The target is the MI domain of eukaryotic translation initiation factor 4G from Arabidopsis thaliana, a scaffold protein that helps recruit ribosomes to mRNA. The site is a mostly helical surface where hydrophobic side chains and glycines lie among charged and polar residues.

Target sequence: QLENLSLSAIKEYYSARDENEIGMCMKDMNSPAYHPTMISLWVTDSFERKDKERDLLAKLLVNLVKSADNALNEVQLVKGFESVLKTLEDAVNDAPKAAEFLGRIFGKSVTEKVVTLTEIGRLIQ

Starting design, an 84-residue helical minibinder: MDMEEVKKQIKALVEFSPELSEDFYLDTFETFTEEQKREIFEELKEFYKYKNTDLEKATVAYFTLKFVFKKWKADYEKDVLENN

Predicted starting complex, target first:
């Protein structure tokens, strides 16, 4: 199932740190319409991880958007972020710092120019 | 841009979490380009809107702003060193 593949992929990435393998996994899934859901699963999973894994995820998302083969695009990233925001109150129940962690991911995305600060403000509304 | 409003909103950031000083935010804001200032001002307004009514949204906005302030200041300082 796509959910299990998505979570297995990021778990392996945290261990192996191989961005090419993530890209190949996404191609094998062959489901671009699922990319926003995949992003939301990765971000939500990261709330229970350590700072190092959250930093790795933030960098991975940026690199996938900037990749030459357009593994992710800005629209997919924004939709994934929007999905996380819709469930953030529930996420805070299990991970009290989830809002802080999400803000750090947003900030990294803005400073790497894969989304604008204005777009993030629109999502937070 | 209404700089009195910017100062009020920055004071609210410091009151929300006093990790960074009002002087840090104000001094850093002055190093930003006009486009960066406009983007920051819009996000400050969103933070100010939620600071007393939606803790999760305010927290997301706060940490987004803090990260952006720090990184854009670092970018400015690097650019100054490379061009001087």
């Amino acid at each position: 199932q796509l959910e299990n593949l998505s979570l297995s992929a990021i778990k392996e990435y945290y261990s192996a740190r191989d961005e090419n393998e993530i890209g190949m996994c996404m191609k094998d899934m062959n489901s671009p319409a699922y990319h926003p859901t995949m992003i939301s699963l990765w971000v939500t999973d990261s709330f229970e991880r350590k700072d190092k894994e959250r930093d790795l995820l933030a960098k991975l998302l940026v690199n996938l958007v900037k990749s030459a083969d357009n593994a992710l695009n800005e629209v997919q990233l924004v939709k994934g972020f929007e999905s996380v925001l819709k469930t953030l109150e529930d996420a805070v129940n299990d991970a009290p710092k989830a809002a802080e962690f999400l803000g750090r991911i947003f900030g990294k995305s803005v400073t790497e120019k894969v989304v604008t600060l204005t777009e993030i403000g629109r999502l937070i509304q | 841009m209404d700089m009195e409003e910017v100062k009020k909103q920055i004071k609210a950031l410091v009151e929300f979490s006093p990790e960074l000083s009002e002087d840090f935010y104000l001094d850093t804001f002055e190093t930003f380009t006009e486009e960066q200032k406009r983007e920051i001002f819009e996000e400050l307004k969103e933070f100010y809107k939620y600071k007393n009514t939606d803790l999760e949204k305010a927290t997301v906005a706060y940490f987004t702003l803090k990260f952006v302030f720090k990184k854009w200041k670092a970018d400015y300082e690097k650019d100054v060193l490379e061009n001087n």

All structures and binding outcomes described here come from computation, not experiment. Each design is compared with the template, the best design up to that point. The starting design is the first template, and it meets the target through its third and fourth helices.

The first design combines T59Y and F67D in helix 4. In the template, Thr59 rests on target Ala99, and Phe67 lies across target Gly107, Lys108 and Thr111. Together the changes leave predicted binding about the same, and neither is kept. The binder shifts: Tyr59 just grazes Ala99, Asp67 forms a salt bridge with target Arg104, and binder Glu43 gains hydrogen bonds to target Thr118. These polar contacts may offset the lost packing.

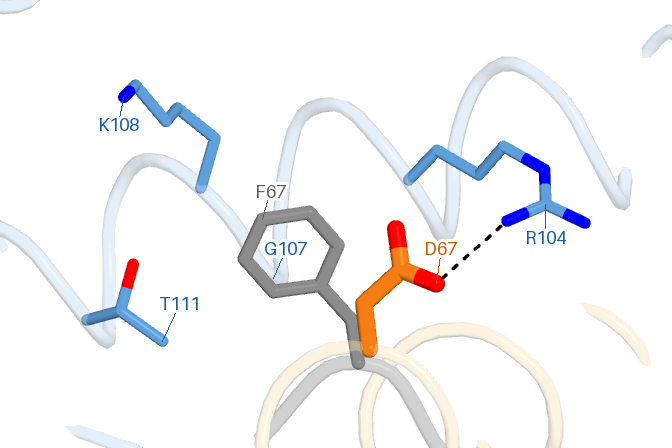
F67D beside target Arg104, Gly107, Lys108 and Thr111, with the old side chain in gray, the new one in orange and target residues in blue. Each close-up shows one of several predicted models, with close polar atoms joined by dashes; only those that persist from model to model count as bonds in the text.

A61S adds a hydroxyl to a helix 4 alanine that lightly brushes target Ile124. The change is predicted to weaken binding. The binder can no longer be placed reliably, so there are no new contacts to interpret. A polar group may be unwelcome beside isoleucine, or serine may support the helix less well than alanine.

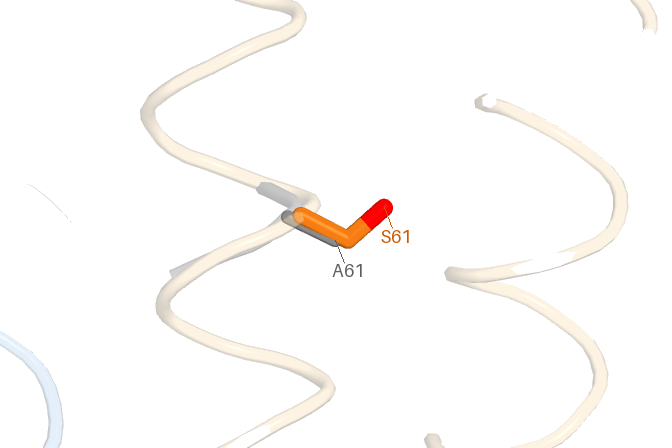
A61S, with the template overlaid on the new pose.

The next design carries E46S, Y50L and V60T. In helix 3, Glu46 skims target Gly121 and Gln125, and Tyr50 skims target Ile124 and Gln125. Val60, in helix 4, sits against target Ala99, Phe106 and Ile124. This design is expected to be a weaker binder, and its position on the target is uncertain. Threonine has roughly valine's shape but would bring a hydroxyl into a hydrophobic patch. That is a plausible cost, though the other changes could also be responsible.

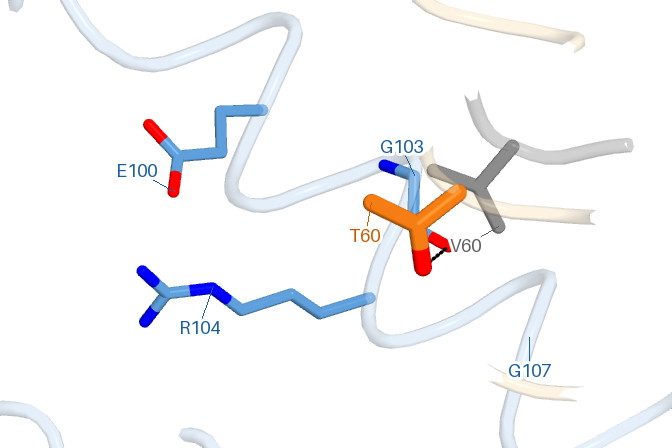
V60T near target Glu100, Gly103, Arg104 and Gly107, with the template overlaid on the new pose.

W72T replaces a helix 4 tryptophan that has no consistent contact with the target. It is computed to be unfavorable, with no dependable bound arrangement. Target contacts do not explain this result; the large ring may help hold the binder's own helices together.

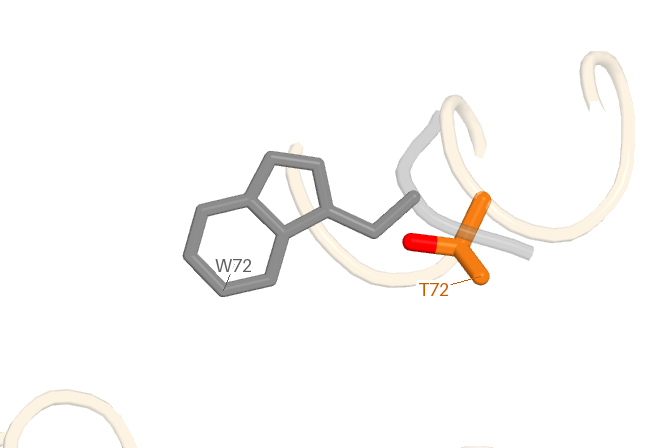
W72T, with the template superimposed on the new pose.

T64M alters a helix 4 threonine that hydrogen-bonds to the backbone of target Gly103. The change is predicted to strengthen binding, and this design becomes the template. Met64 gives up the hydrogen bond and nestles among target Gly103, Phe106, Leu117 and Ile120. The binder also moves, bringing its Glu56 against target Leu88 and Val92 and its Val60 against target Leu102. Broader nonpolar contact probably outweighs the lost bond.

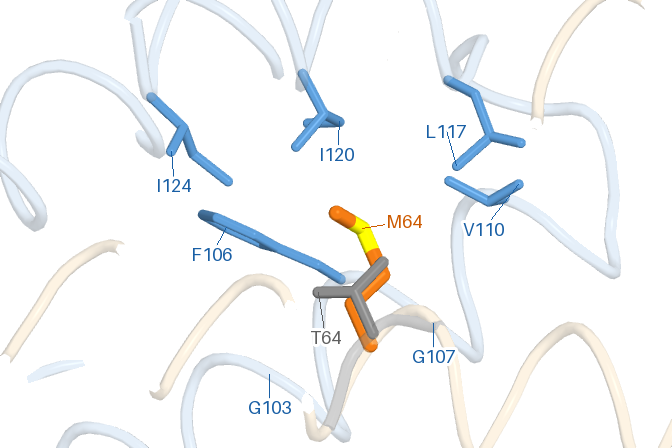
T64M among target Gly103, Phe106, Gly107, Val110, Leu117, Ile120 and Ile124.

On the Met64 template, F67V removes the ring that covers target Gly107, Lys108 and Thr111. Predicted binding hardly moves, so the template keeps Phe67. Val67 contacts target Arg104 and Gly107, while binder Glu43 hydrogen-bonds to target Thr118 and binder Phe47 reaches target Ile124. A smaller hydrophobic residue appears sufficient here, perhaps helped by these added contacts.

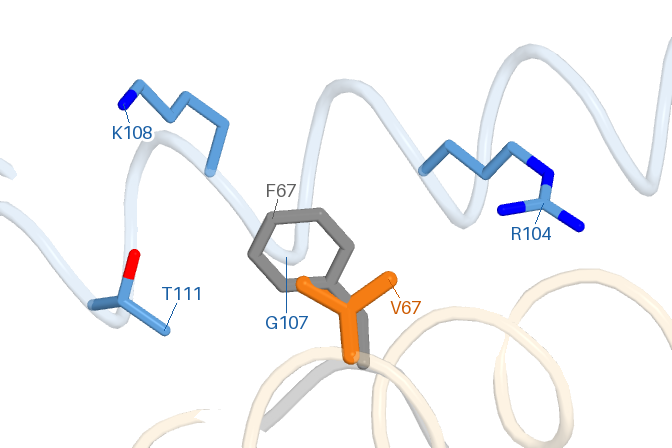
F67V beside target Arg104, Gly107, Lys108 and Thr111.

Another design joins Q9L, D27E and M64S. Binder Gln9 and Asp27, in helices 1 and 2, make no lasting target contact, whereas Met64 touches target Gly103, Phe106, Leu117 and Ile120. The result is expected to be a much weaker binder, and it has no well-defined placement. Serine is too short and polar to replace methionine's packing, which makes M64S the likeliest cause. Effects of the other changes on the fold cannot be excluded.

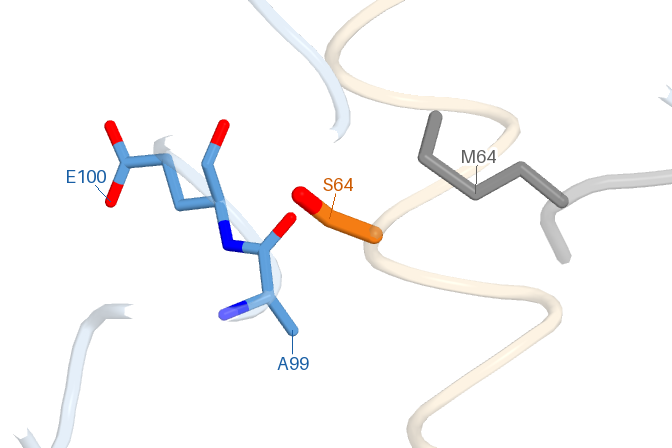
M64S near target Ala99 and Glu100, with the template overlaid on the new pose.

F67D now appears alone, again replacing the ring over target Gly107, Lys108 and Thr111. It is computed to be strongly unfavorable, and no reliable complex emerges. The same aspartate is tolerated in the first design, which has Tyr59 and Thr64 and shifts to form a salt bridge. A charge here may be acceptable only when the binder can settle where that charge finds a partner.

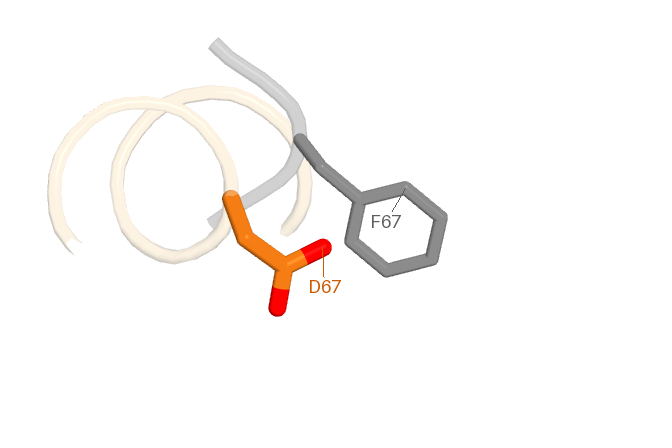
F67D, with the template superimposed on the new pose.

E46I, M64T and K71Q come together in the next design. In this template Glu46 has no persistent target contact, Met64 lies against target Gly103, Phe106, Leu117 and Ile120, and Lys71 leans on target Thr111. The combination is predicted to strengthen binding greatly, and all three changes pass into the template.

In the shifted complex, Ile46 presses on target Gly121, Ile124 and Gln125. Thr64 recovers its hydrogen bond to the Gly103 backbone and touches Phe106, while Gln71 stays on Thr111. Binder Glu39 and Ile40 now meet target Leu117, with Glu39 bonding to its backbone, although binder Val60 leaves target Leu102. Closer engagement of helix 3 through Ile46 is a likely explanation, but no change is tested alone. Since methionine is favored over threonine in the starting background, the return to Thr64 need not be a gain in itself.

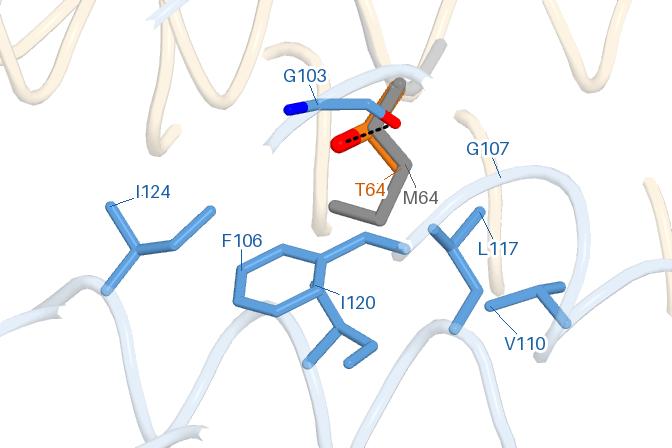
M64T among target Gly103, Phe106, Gly107, Val110, Leu117, Ile120 and Ile124.

T59V exchanges a hydroxyl for a methyl group on the threonine that rests on target Ala99. This design is expected to be a weaker binder. Val59 still touches Ala99 and also reaches target Glu100, so lost packing is not the explanation. This spot beside a charged residue may suit a side chain with a polar group.

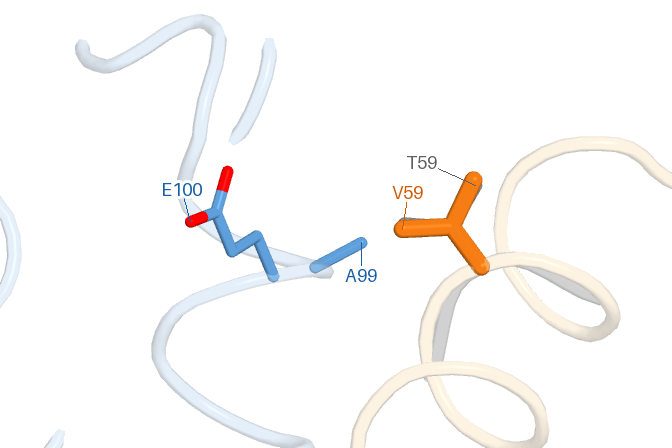
T59V beside target Ala99 and Glu100.

W72N replaces the tryptophan, which in this template makes glancing contact with target Val110 and Thr111. The change is predicted to weaken binding. Asn72 has no stable target contact, binder Glu39 loses its hydrogen bond to target Leu117, and binder Tyr50 comes away from target Gln125. Together with W72T, these distant losses suggest that the tryptophan supports the binder's shape or seating.

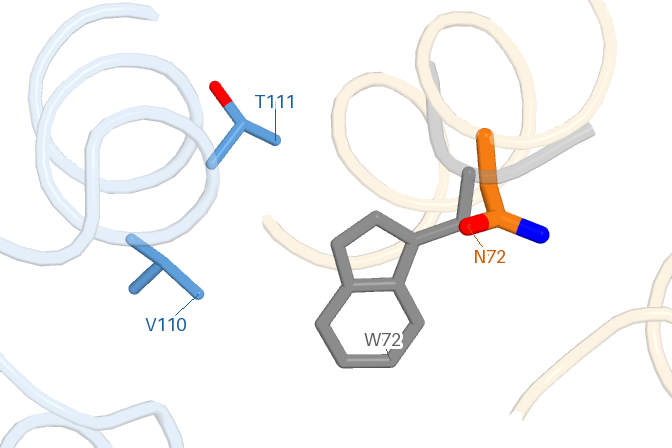
W72N near target Val110 and Thr111.

F67Y adds a hydroxyl to the ring lying on target Gly107, Lys108 and Thr111. It is computed to be neutral and is not carried forward. Tyr67 keeps the same partners, and binder Glu43 gains a hydrogen bond to the backbone of target Gly121. The ring probably does the same job in both residues.

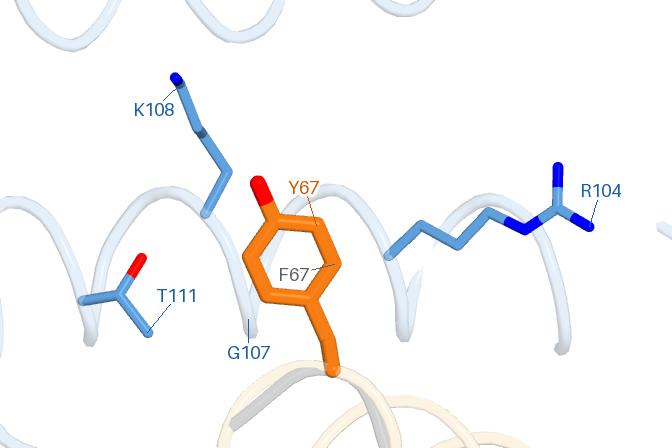
F67Y beside target Arg104, Gly107, Lys108 and Thr111.

V60M lengthens the side chain that sits against target Ala99, Phe106 and Ile124. Expected binding is about level with the template, which keeps Val60. Met60 extends to target Leu85, Leu88 and Leu102 and retains Ala99 and Ile124, but leaves Phe106. Elsewhere, binder Phe63 and Trp72 gain packing, and the hydrogen bond from binder Lys57 moves from the backbone of target Ile124 to that of Gln125. Binder Glu39 loses its bond to target Leu117, and binder Ile46 parts from Ile124. The gains and losses appear to cancel.

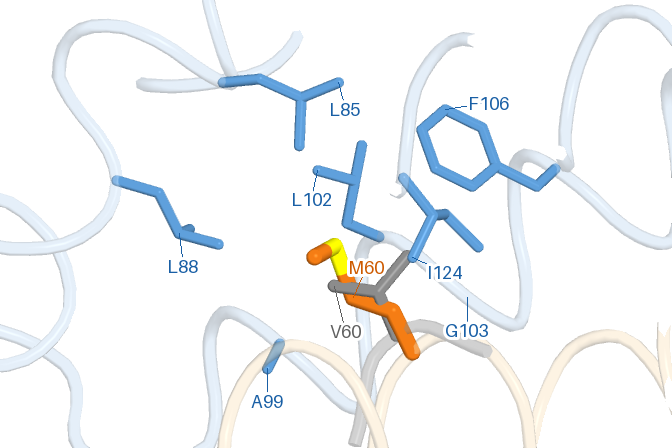
V60M among target Leu85, Leu88, Ala99, Leu102, Gly103, Phe106 and Ile124.

A further design combines K49T in helix 3 with T59N and A61M in helix 4. Lys49 brushes target Gln125, Thr59 rests on target Ala99, and Ala61 grazes target Ile124. Predicted binding is essentially unchanged, and the template stands. Thr49 has no regular partner and Asn59 only skims Ala99, while Met61 settles against Ile124. Binder Glu43 and Val60 gain contacts, but binder Ile46 loses its packing on Ile124, and binder Lys57 and Glu39 lose hydrogen bonds. Methionine may simply compete for a surface that is already covered.

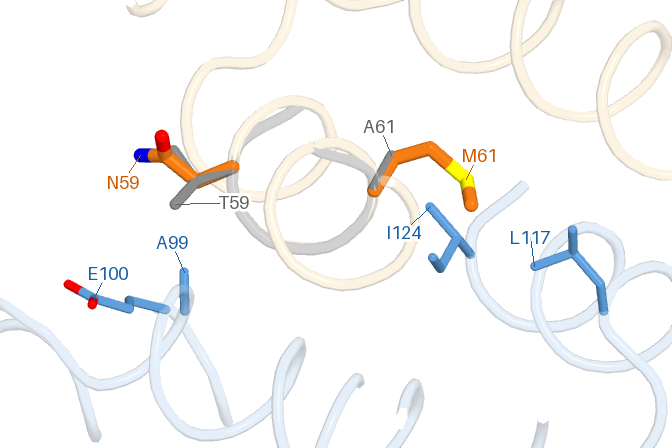
T59N and A61M with target Ala99, Glu100, Leu117 and Ile124.

E56I is paired with F67V, both in helix 4. Glu56 touches target Leu88, and Phe67 spans target Gly107, Lys108 and Thr111. The pair is computed to be slightly favorable, and this design becomes the template. Ile56 fits against target Leu88, Glu89 and Val92, while Val67 contacts target Arg104 and Gly107. Because F67V alone is neutral on an earlier template, the small gain may come from Ile56, which adds nonpolar surface and removes a negative charge near Glu89. The changes are not separated on this template, however.

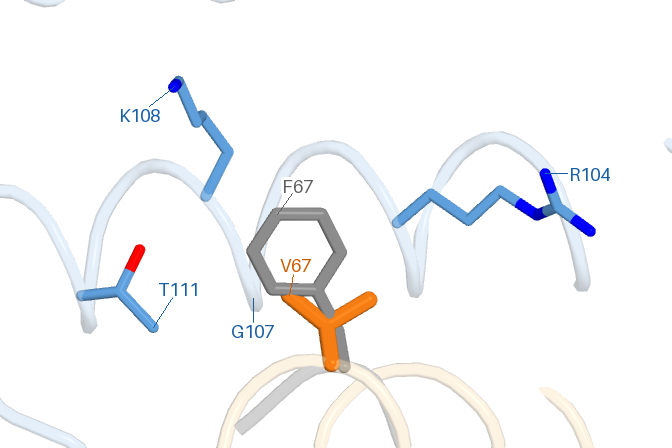
F67V beside target Arg104, Gly107, Lys108 and Thr111.

This last design is the best overall. It differs from the start by E46I, E56I, F67V and K71Q, has a confidently modelled interface, and is expected to be a much stronger binder than the starting design.

Final sequence: MDMEEVKKQIKALVEFSPELSEDFYLDTFETFTEEQKREIFEELKIFYKYKNTDLIKATVAYFTLKVVFKQWKADYEKDVLENN

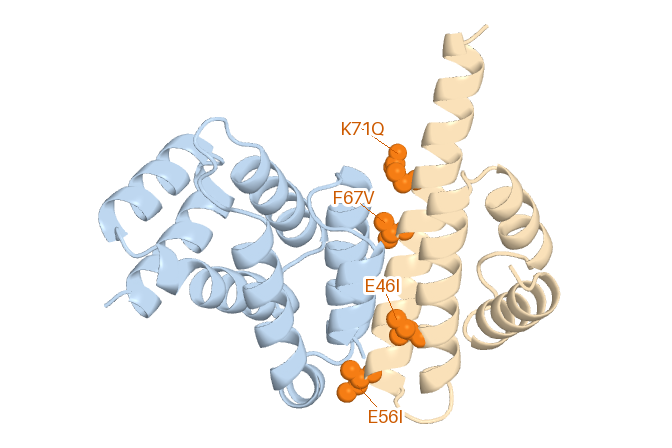
The final complex, with the target in pale blue, the binder in pale orange and the side chains that differ from the start as orange spheres.

For this target, the predictions favor a largely hydrophobic face on binder helix 4. Ile56 covers target Leu88 and Val92, and valine or methionine at position 60 meets the patch around target Ala99 and Ile124. Phe63 lies over target Glu100 and Gly103, and Val68 over target Val110 and Thr111, though neither is varied here. Position 64 suits either a threonine that bonds to the backbone of target Gly103 or a methionine that fills the nearby hydrophobic space. At position 67, phenylalanine, tyrosine and valine all serve to cover target Gly107, and lysine or glutamine at 71 reaches target Thr111.

The best predicted binders also engage helix 3, with nonpolar Ile46 against target Gly121 and Ile124, and Glu39 bonded to the backbone of target Leu117. The predictions favor keeping binder Trp72 despite its scant target contact, and a polar group at binder position 59. The changes to avoid are small polar residues at 72, valine at 59 and serine at 61. Aspartate at 67 is a risk that depends on its setting, while threonine at 60 and serine at 64 are suspect but seen only alongside other changes. Extra bulk at 60 or 61 brings no predicted gain in these designs, where it comes with lost contacts nearby.